# Side-chain edits in a nanobody against a GDSL esterase/lipase

The binder covers a surface built mostly from loops, with short stretches of helix and strand, on a GDSL esterase/lipase from Pentapetalae. It is a 125-residue nanobody, numbered sequentially rather than by an antibody scheme. All structures and effects on binding come from a predictive model and are presumably reasonable estimates, but none is measured.

Target sequence: MTSQLAWTIEQLYQQGGRIFWIHNTGPLGCLPLCVGHKQPEPSDLDQNGCLKPYNEVAQEFNRQLKERVLNLRAQLSDAVLTYVDLYTAKYTLISEAEKYGFSDPLAQCCGSYGDSPFHCGRNTTVNGTEVIGGSCSNPSQYISWDSVHYSDAANQWVAQRIMDGSFSDPPVSITEACRKPPHF

Starting nanobody: DVQLVESGGGSVQAGGSLRLSCAASGKIYVNYVMGWFRQAPGKEREGVAAGRRYGGRKYYADSVKGRFTVSLDNAENTVYLQMNSLKPEDTALYYCAARPLYFGGPLEKDAYAYWGQGTQVTVSS

The two are predicted to dock like this:
Amino acid sequence: MTSQLAWTIEQLYQQGGRIFWIHNTGPLGCLPLCVGHKQPEPSDLDQNGCLKPYNEVAQEFNRQLKERVLNLRAQLSDAVLTYVDLYTAKYTLISEAEKYGFSDPLAQCCGSYGDSPFHCGRNTTVNGTEVIGGSCSNPSQYISWDSVHYSDAANQWVAQRIMDGSFSDPPVSITEACRKPPHF
Amino acid sequence: DVQLVESGGGSVQAGGSLRLSCAASGKIYVNYVMGWFRQAPGKEREGVAAGRRYGGRKYYADSVKGRFTVSLDNAENTVYLQMNSLKPEDTALYYCAARPLYFGGPLEKDAYAYWGQGTQVTVSS
């Protein structure tokens, strides 16, 4: 996977690309799809209720991706490669959810896929109460919209930290990353 | 195939304490949320406290924060609600409940799939 990304960057570079904004992978073990569709052992859960083995796979991918970015910087010396740590941004949001106005960070607003499944986007009844569109009434309090997608509020939180450079290497805003470095 | 049996209710004077227990049996996965709800006469059932069996944090209604504590003993499949500084407005039928992790907030009654029979708590002034 990381070798295919590196090859793609090299191809874009050969075609004149010089500015690259590269996101790593988020904490996959914190997605409702992952935590809820398995019968995990207690030892597989971290202190936030996320699946450690899935997050370990994501972390290993991110380690390899960072190594590839460092090698590409050396090879493509007139290119600007910005590495964005989406994993840490999202895991911070998960671990500090209440601080940022979110409820249970592992719950989803729309649909259910466990023992009592129902589809996002379809009206249903849960314990005698109608659930319009298969969704909760207050989506801004959820990190996850459905089993794999973040809510609009959670995406805005992450995007603000990504765009201002808080999780970038080098620590640069996206607007500064698009500027050519000056000669001298 | 999940069964929940509450116990520990009773009568107590204002300012007193009670500890409710919920014995859980059946197939309760480690990623379930366990919750306590209450229903006073003439009122809707409301969420009181909740937590995941493993990992995560505990959630409390504003009316009980600092007074009530939910805890879980996973070895005994038991959920507790420690109720301190009880007030007459805490008088209600208290329910233990369980849900899969996926839909709704931890105190939203409509997200819960499994319910106990309830145990009465009466707080006299």

Each step edits the binder and compares the result with the parent sequence, meaning the best design up to that point.

## 1. Gly105→Leu and Asp110→Glu

With Gly105→Leu and Asp110→Glu in CDR3, predicted affinity rises sharply. Leu105 keeps glycine's backbone hydrogen bond to target Tyr142 and adds packing against target Ser103, Gln141 and Tyr142, plausibly covering surface that glycine leaves bare. Glu110 rests against target Thr129, with which aspartate formed a hydrogen bond. Elsewhere, binder Arg57 gains contacts while Tyr29, Tyr32 and Gly56 lose hydrogen bonds. Both edits are carried forward.

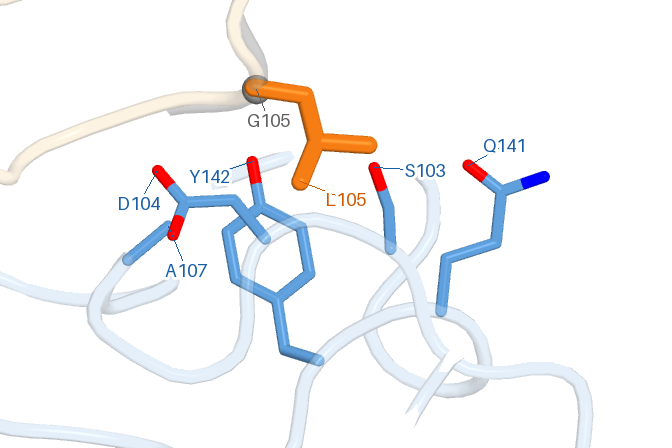
Gly105→Leu beside target Ser103, Gln141 and Tyr142, with the old side chain gray, the new one orange and target residues blue. Each close-up shows one of several predicted models, with close polar atoms joined by dashes; the text goes by what most predictions agree on, which may be fewer bonds.

## 2. Leu101→Asn and Phe103→Tyr

Leu101→Asn with Phe103→Tyr likely makes the binder neither tighter nor looser. In CDR3, Leu101 lies against target Ser116, whereas asparagine only grazes target Val35 and Leu106. Phe103 nestles among target Cys109, Phe118, Val131 and Ser135; tyrosine keeps Cys109 and otherwise turns to target Tyr113. The contacts do not explain why this shift costs nothing overall. The parent sequence stays.

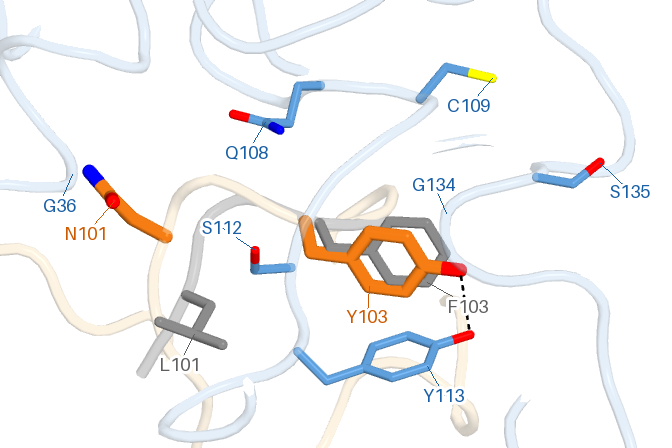
Phe103→Tyr and Leu101→Asn near target Cys109, Tyr113 and Ser135.

## 3. Asn31→Ile and Tyr54→Leu

Asn31→Ile with Tyr54→Leu is a large predicted regression. In the parent sequence, Asn31 of CDR1 hydrogen-bonds to the backbone of target Val35, and Tyr54 of CDR2 lies against target Pro42. Isoleucine's side chain cannot make that bond, and leucine lacks a flat ring to lay on proline. Either loss could matter, but the variant cannot be placed reliably on the target. Both edits are dropped.

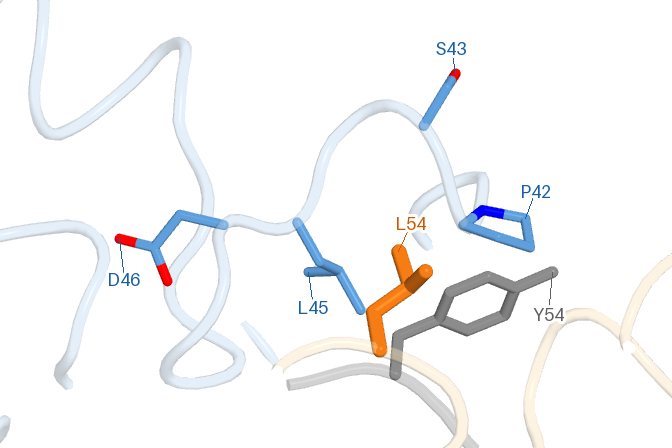
Tyr54→Leu near target Pro42 and Leu45.

## 4. Phe103→Tyr and Ala113→Asp

Phe103→Tyr with Ala113→Asp yields a binder expected to grip less firmly. Tyr103 again keeps target Cys109 but leaves Phe118, Val131 and Ser135, this time for Gly111 and Ser112. Its hydroxyl may sit poorly among nonpolar neighbours. Binder position 113, also in CDR3, merely brushes target Asn127 as alanine and Ser116 as aspartate. Because step 2 tolerates tyrosine, the decline cannot be assigned to it alone. Neither edit is kept.

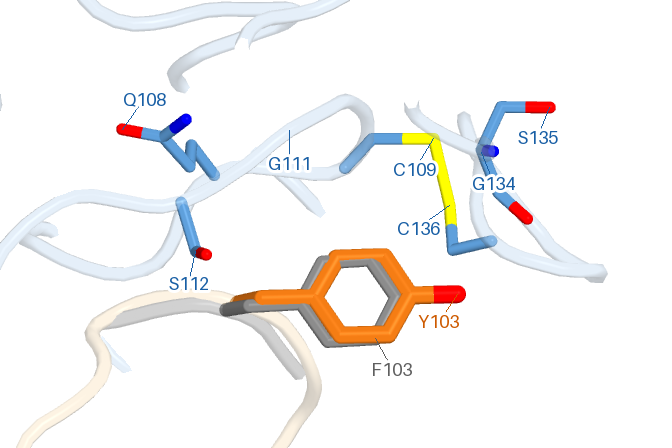
Phe103→Tyr near target Cys109, Gly111, Ser112 and Ser135.

## 5. Tyr59→Phe and Leu101→Ile

With Tyr59→Phe and Leu101→Ile, computed affinity decreases. Either ring at position 59 in CDR2 rests on target Asp104. Ile101 loses leucine's contact with target Ser116, and binder Phe103 shifts from target Ser135 toward Gln108, Gly111 and Ser112. Isoleucine's branch next to the backbone may disturb CDR3, though the contacts leave the cause uncertain. The parent sequence is retained.

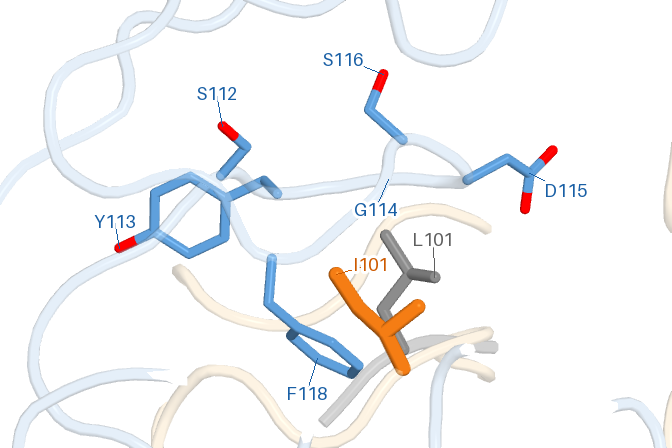
Leu101→Ile near target Ser116 and Phe118.

## 6. Asn31→Glu and Ala111→Leu

Asn31→Glu with Ala111→Leu likely makes a looser binder. Glutamate, longer and lacking an amide donor, loses the hydrogen bond to the backbone of target Val35. In CDR3, where Ala111 has no lasting contact, leucine meets target Val126 and bonds through its backbone to Asn127. Other binder residues gain hydrogen bonds, but Arg99 loses a salt bridge to target Asp104 and Leu105 leaves target Ser103. The losses seem to dominate, and both edits are discarded.

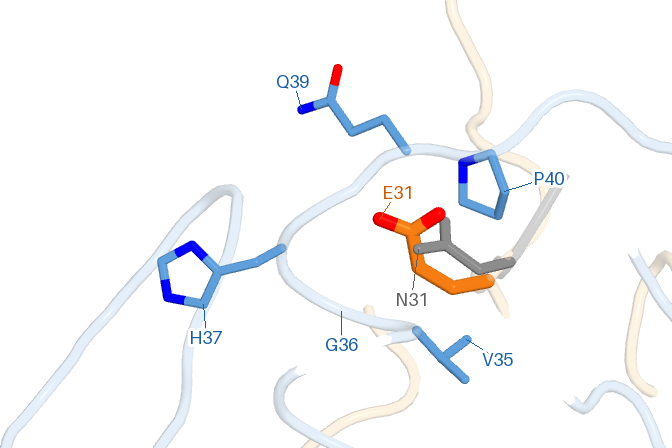
Asn31→Glu beside target Val35, Gly36 and His37.

## 7. Tyr29→Leu and Tyr59→Pro

Tyr29→Leu with Tyr59→Pro marks a steep predicted regression. Tyr29 in CDR1 lies against target Gln39, and Tyr59 against target Asp104. Both rings are removed, and proline also restricts the backbone and removes its amide hydrogen, possibly distorting CDR2. No dependable bound arrangement emerges, so the cause stays open. Neither edit is adopted.

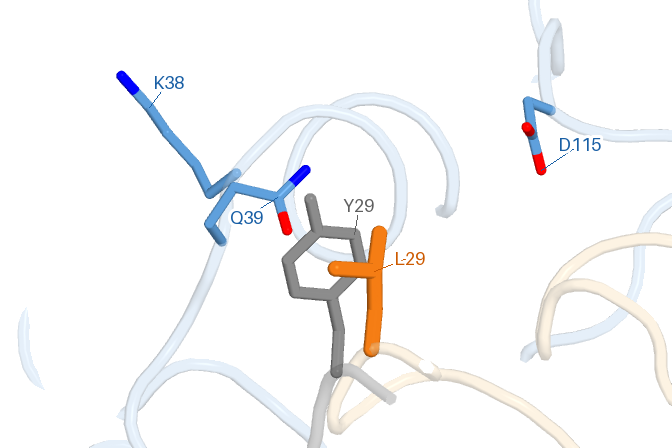
Tyr29→Leu near target Lys38, Gln39 and Asp115.

## 8. Gly56→Thr and Tyr102→Leu

Gly56→Thr with Tyr102→Leu yields a binder predicted to grip more firmly. Position 56 in CDR2 only skims target Gln47 with either residue. In CDR3, Leu102 preserves the contacts with target Val35 and Gly36 and the backbone pairing with Gln108. It exchanges target Leu106 for Pro32 and adds a backbone hydrogen bond to target Ser112. A compact aliphatic group may suit this nonpolar helical patch, although the edits are not tested separately. Both are carried forward.

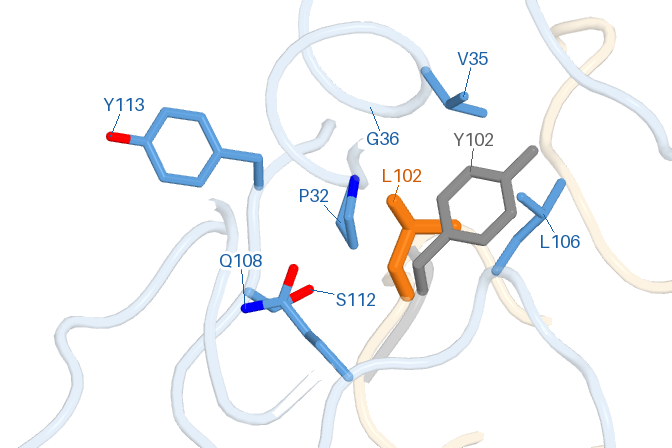
Tyr102→Leu beside target Pro32, Val35, Gly36 and Gln108.

## 9. Tyr29→Arg and Gly104→Leu

With Tyr29→Arg and Gly104→Leu, modelled affinity increases. Tyr29 touches target Gln39 and Asp115 and hydrogen-bonds to the former. Arginine stays against Gln39, bonds instead to the backbone of target Lys38, and forms a salt bridge with Asp115. In CDR3, Leu104 retains glycine's backbone bond to target Gln108 and adds packing on Cys136. Charge pairing and added nonpolar contact plausibly outweigh some contacts lost by binder Leu101 and Leu102. Both edits enter the parent sequence.

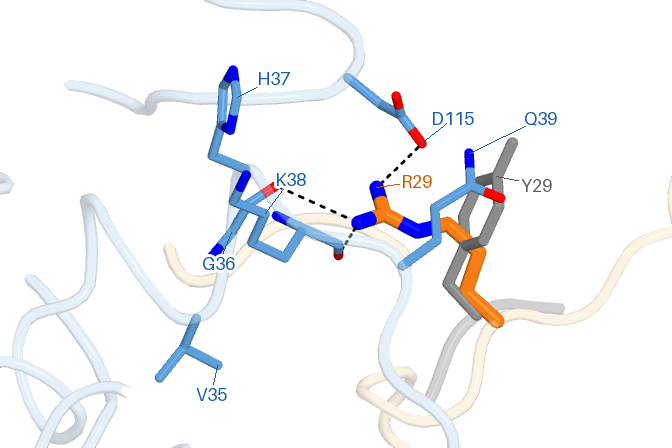
Tyr29→Arg beside target Lys38, Gln39 and Asp115.

## 10. Arg29→Asn and Phe103→Leu

Arg29→Asn with Phe103→Leu likely makes a much looser binder, and its position on the target is unresolved. Short, neutral asparagine cannot reproduce the salt bridge to target Asp115. Leucine offers less surface than Phe103, which in the parent sequence meets target Cys109, Phe118, Val126, Val131, Gly134 and Ser135. Either edit could be responsible, and both are dropped.

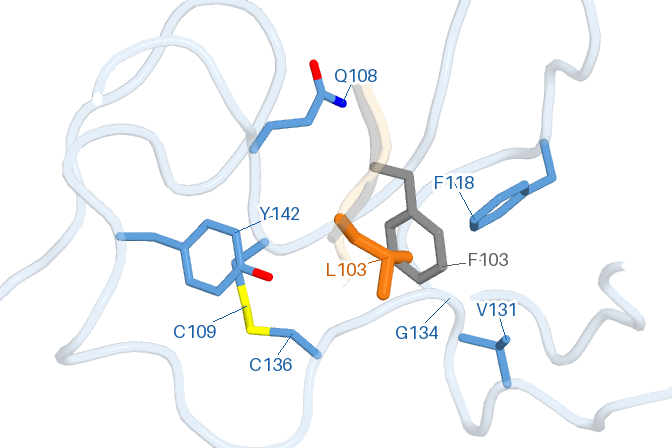
Phe103→Leu among target Cys109, Phe118, Val131 and Gly134.

## 11. Leu104→Gly and Leu105→Gly

Leu104→Gly with Leu105→Gly is a large computed regression. The backbone hydrogen bonds to target Gln108 and Tyr142 survive, but packing on target Cys136, Ser103, Gln141 and Tyr142 disappears. This suggests that the leucine side chains together matter, through surface coverage and perhaps by limiting loop flexibility. The parent sequence keeps them.

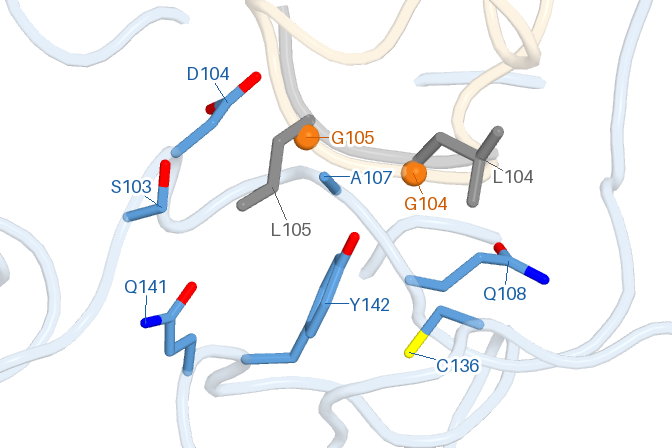
Leu104→Gly and Leu105→Gly near target Gln108, Cys136, Gln141 and Tyr142.

## 12. Asn31→Met and Phe103→Tyr

Asn31→Met with Phe103→Tyr yields a binder expected to grip far less firmly, with no trustworthy placement on the target. Methionine lacks the amide that bonds to the backbone of target Val35, and tyrosine adds a polar group to the ring seated by target Phe118 and Val131. Their separate costs are unknown. Neither edit is kept.

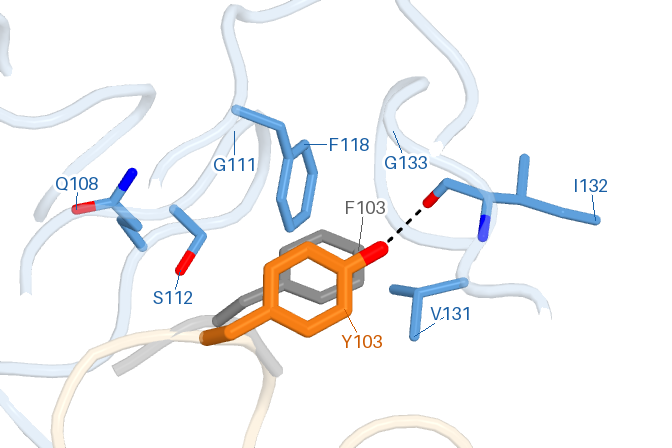
Phe103→Tyr near target Ser112, Phe118 and Val131.

## 13. Gly55→Arg and Arg57→Leu

With Gly55→Arg and Arg57→Leu in CDR2, predicted affinity falls. Arg57 hydrogen-bonds to target Asn48 and the backbones of Ile94 and Ser95, forms a salt bridge with Glu98, and lies against target Pro105. Leucine holds none of these contacts. Arg55 touches target Gly49 and bonds to its backbone, where glycine only grazed Gln47, but this apparently cannot replace the lost polar network. The parent sequence stands.

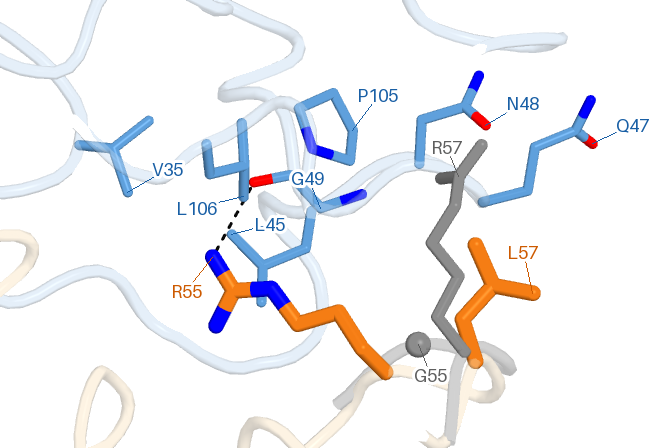
Arg57→Leu and Gly55→Arg near target Gln47, Asn48, Gly49 and Pro105.

## 14. Glu110→Leu and Tyr112→Phe

Glu110→Leu with Tyr112→Phe likely leaves binding about as tight as before. Both CDR3 positions bond to target Asn127 through their backbones, before and after. Leu110 keeps the contact with target Thr129 and adds Val126. Neither the carboxylate nor the hydroxyl therefore seems essential here. The edits are not carried forward.

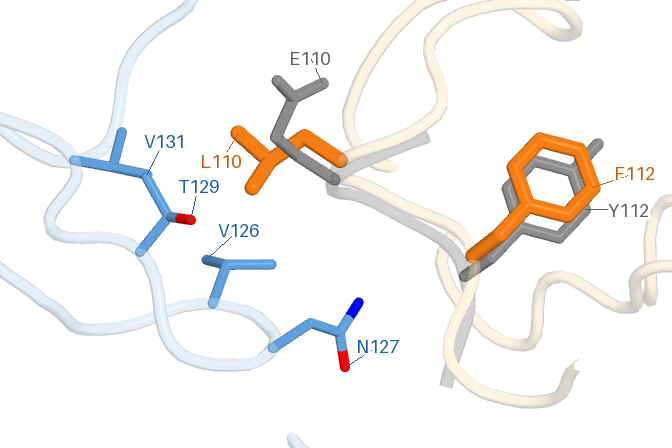
Glu110→Leu and Tyr112→Phe beside target Val126, Asn127 and Thr129.

## 15. Arg29→Glu and Leu102→Lys

Arg29→Glu with Leu102→Lys is a severe predicted regression. Glu29 still touches target Gln39 but loses the bonds to Lys38 and Asp115, whose negative charge probably repels it. Lys102 abandons target Pro32, Val35 and Gln108 for Tyr113, consistent with a charge avoiding a nonpolar patch. Binder Phe103 also loses target Phe118, Val131 and Gly134. Both edits are discarded.

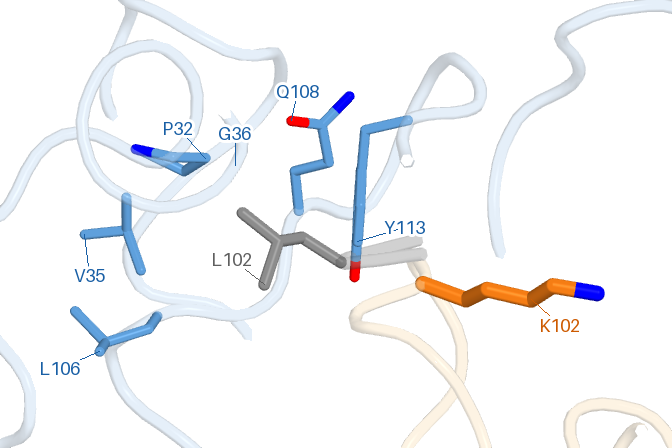
Leu102→Lys near target Pro32, Val35, Gln108 and Tyr113.

## 16. Phe103→Tyr and Leu105→Gly

Phe103→Tyr with Leu105→Gly yields a binder modelled to grip much less firmly. Tyr103 keeps target Cys109 and Phe118 but loses Val126, Val131, Gly134 and Ser135. Gly105 retains only its backbone bond to target Tyr142, echoing step 11. Reduced packing at both sites probably contributes. The parent sequence is unchanged.

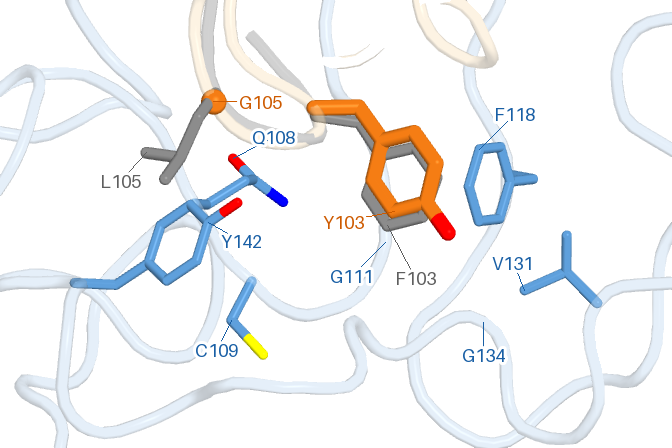
Phe103→Tyr and Leu105→Gly near target Cys109, Phe118, Val131 and Tyr142.

## What the predictions favor

The best design comes from step 9 and carries Tyr29→Arg, Gly56→Thr, Tyr102→Leu, Gly104→Leu, Gly105→Leu and Asp110→Glu. It is predicted to bind far better than the starting nanobody, with moderate confidence in the modelled interface.

Final nanobody: DVQLVESGGGSVQAGGSLRLSCAASGKIRVNYVMGWFRQAPGKEREGVAAGRRYGTRKYYADSVKGRFTVSLDNAENTVYLQMNSLKPEDTALYYCAARPLLFLLPLEKEAYAYWGQGTQVTVSS

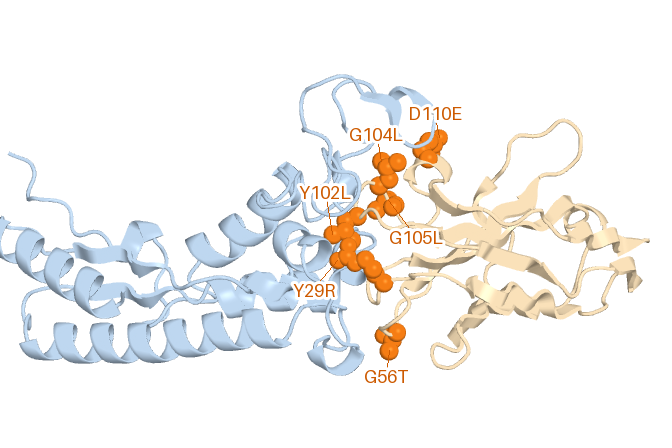
The whole final complex, with the target pale blue, the binder pale orange and side chains that differ from the start as orange spheres.

Although paired edits leave individual contributions uncertain, the predictions favor a nonpolar CDR3 stretch secured by backbone bonds to target Gln108 and Tyr142. This means Leu102 against target Pro32 and Val35, Phe103 among target Cys109, Phe118 and Val131, Leu104 on target Cys136, and Leu105 by target Gln141 and Tyr142.

Around that stretch, they favor Arg29 and Arg57 opposite target Asp115 and Glu98, and the short amide of Asn31 at the backbone of target Val35. Tyr54 and Tyr59 are best left in place against target Pro42 and Asp104. Binder positions 110 and 112 appear more permissive.

The predictions argue against glycine at binder positions 104 and 105, lysine at 102, an acid at 29, and replacing Asn31 or Arg57. They also favor keeping Phe103, since variants with tyrosine there at best match the parent sequence and the variant with leucine falls far below it.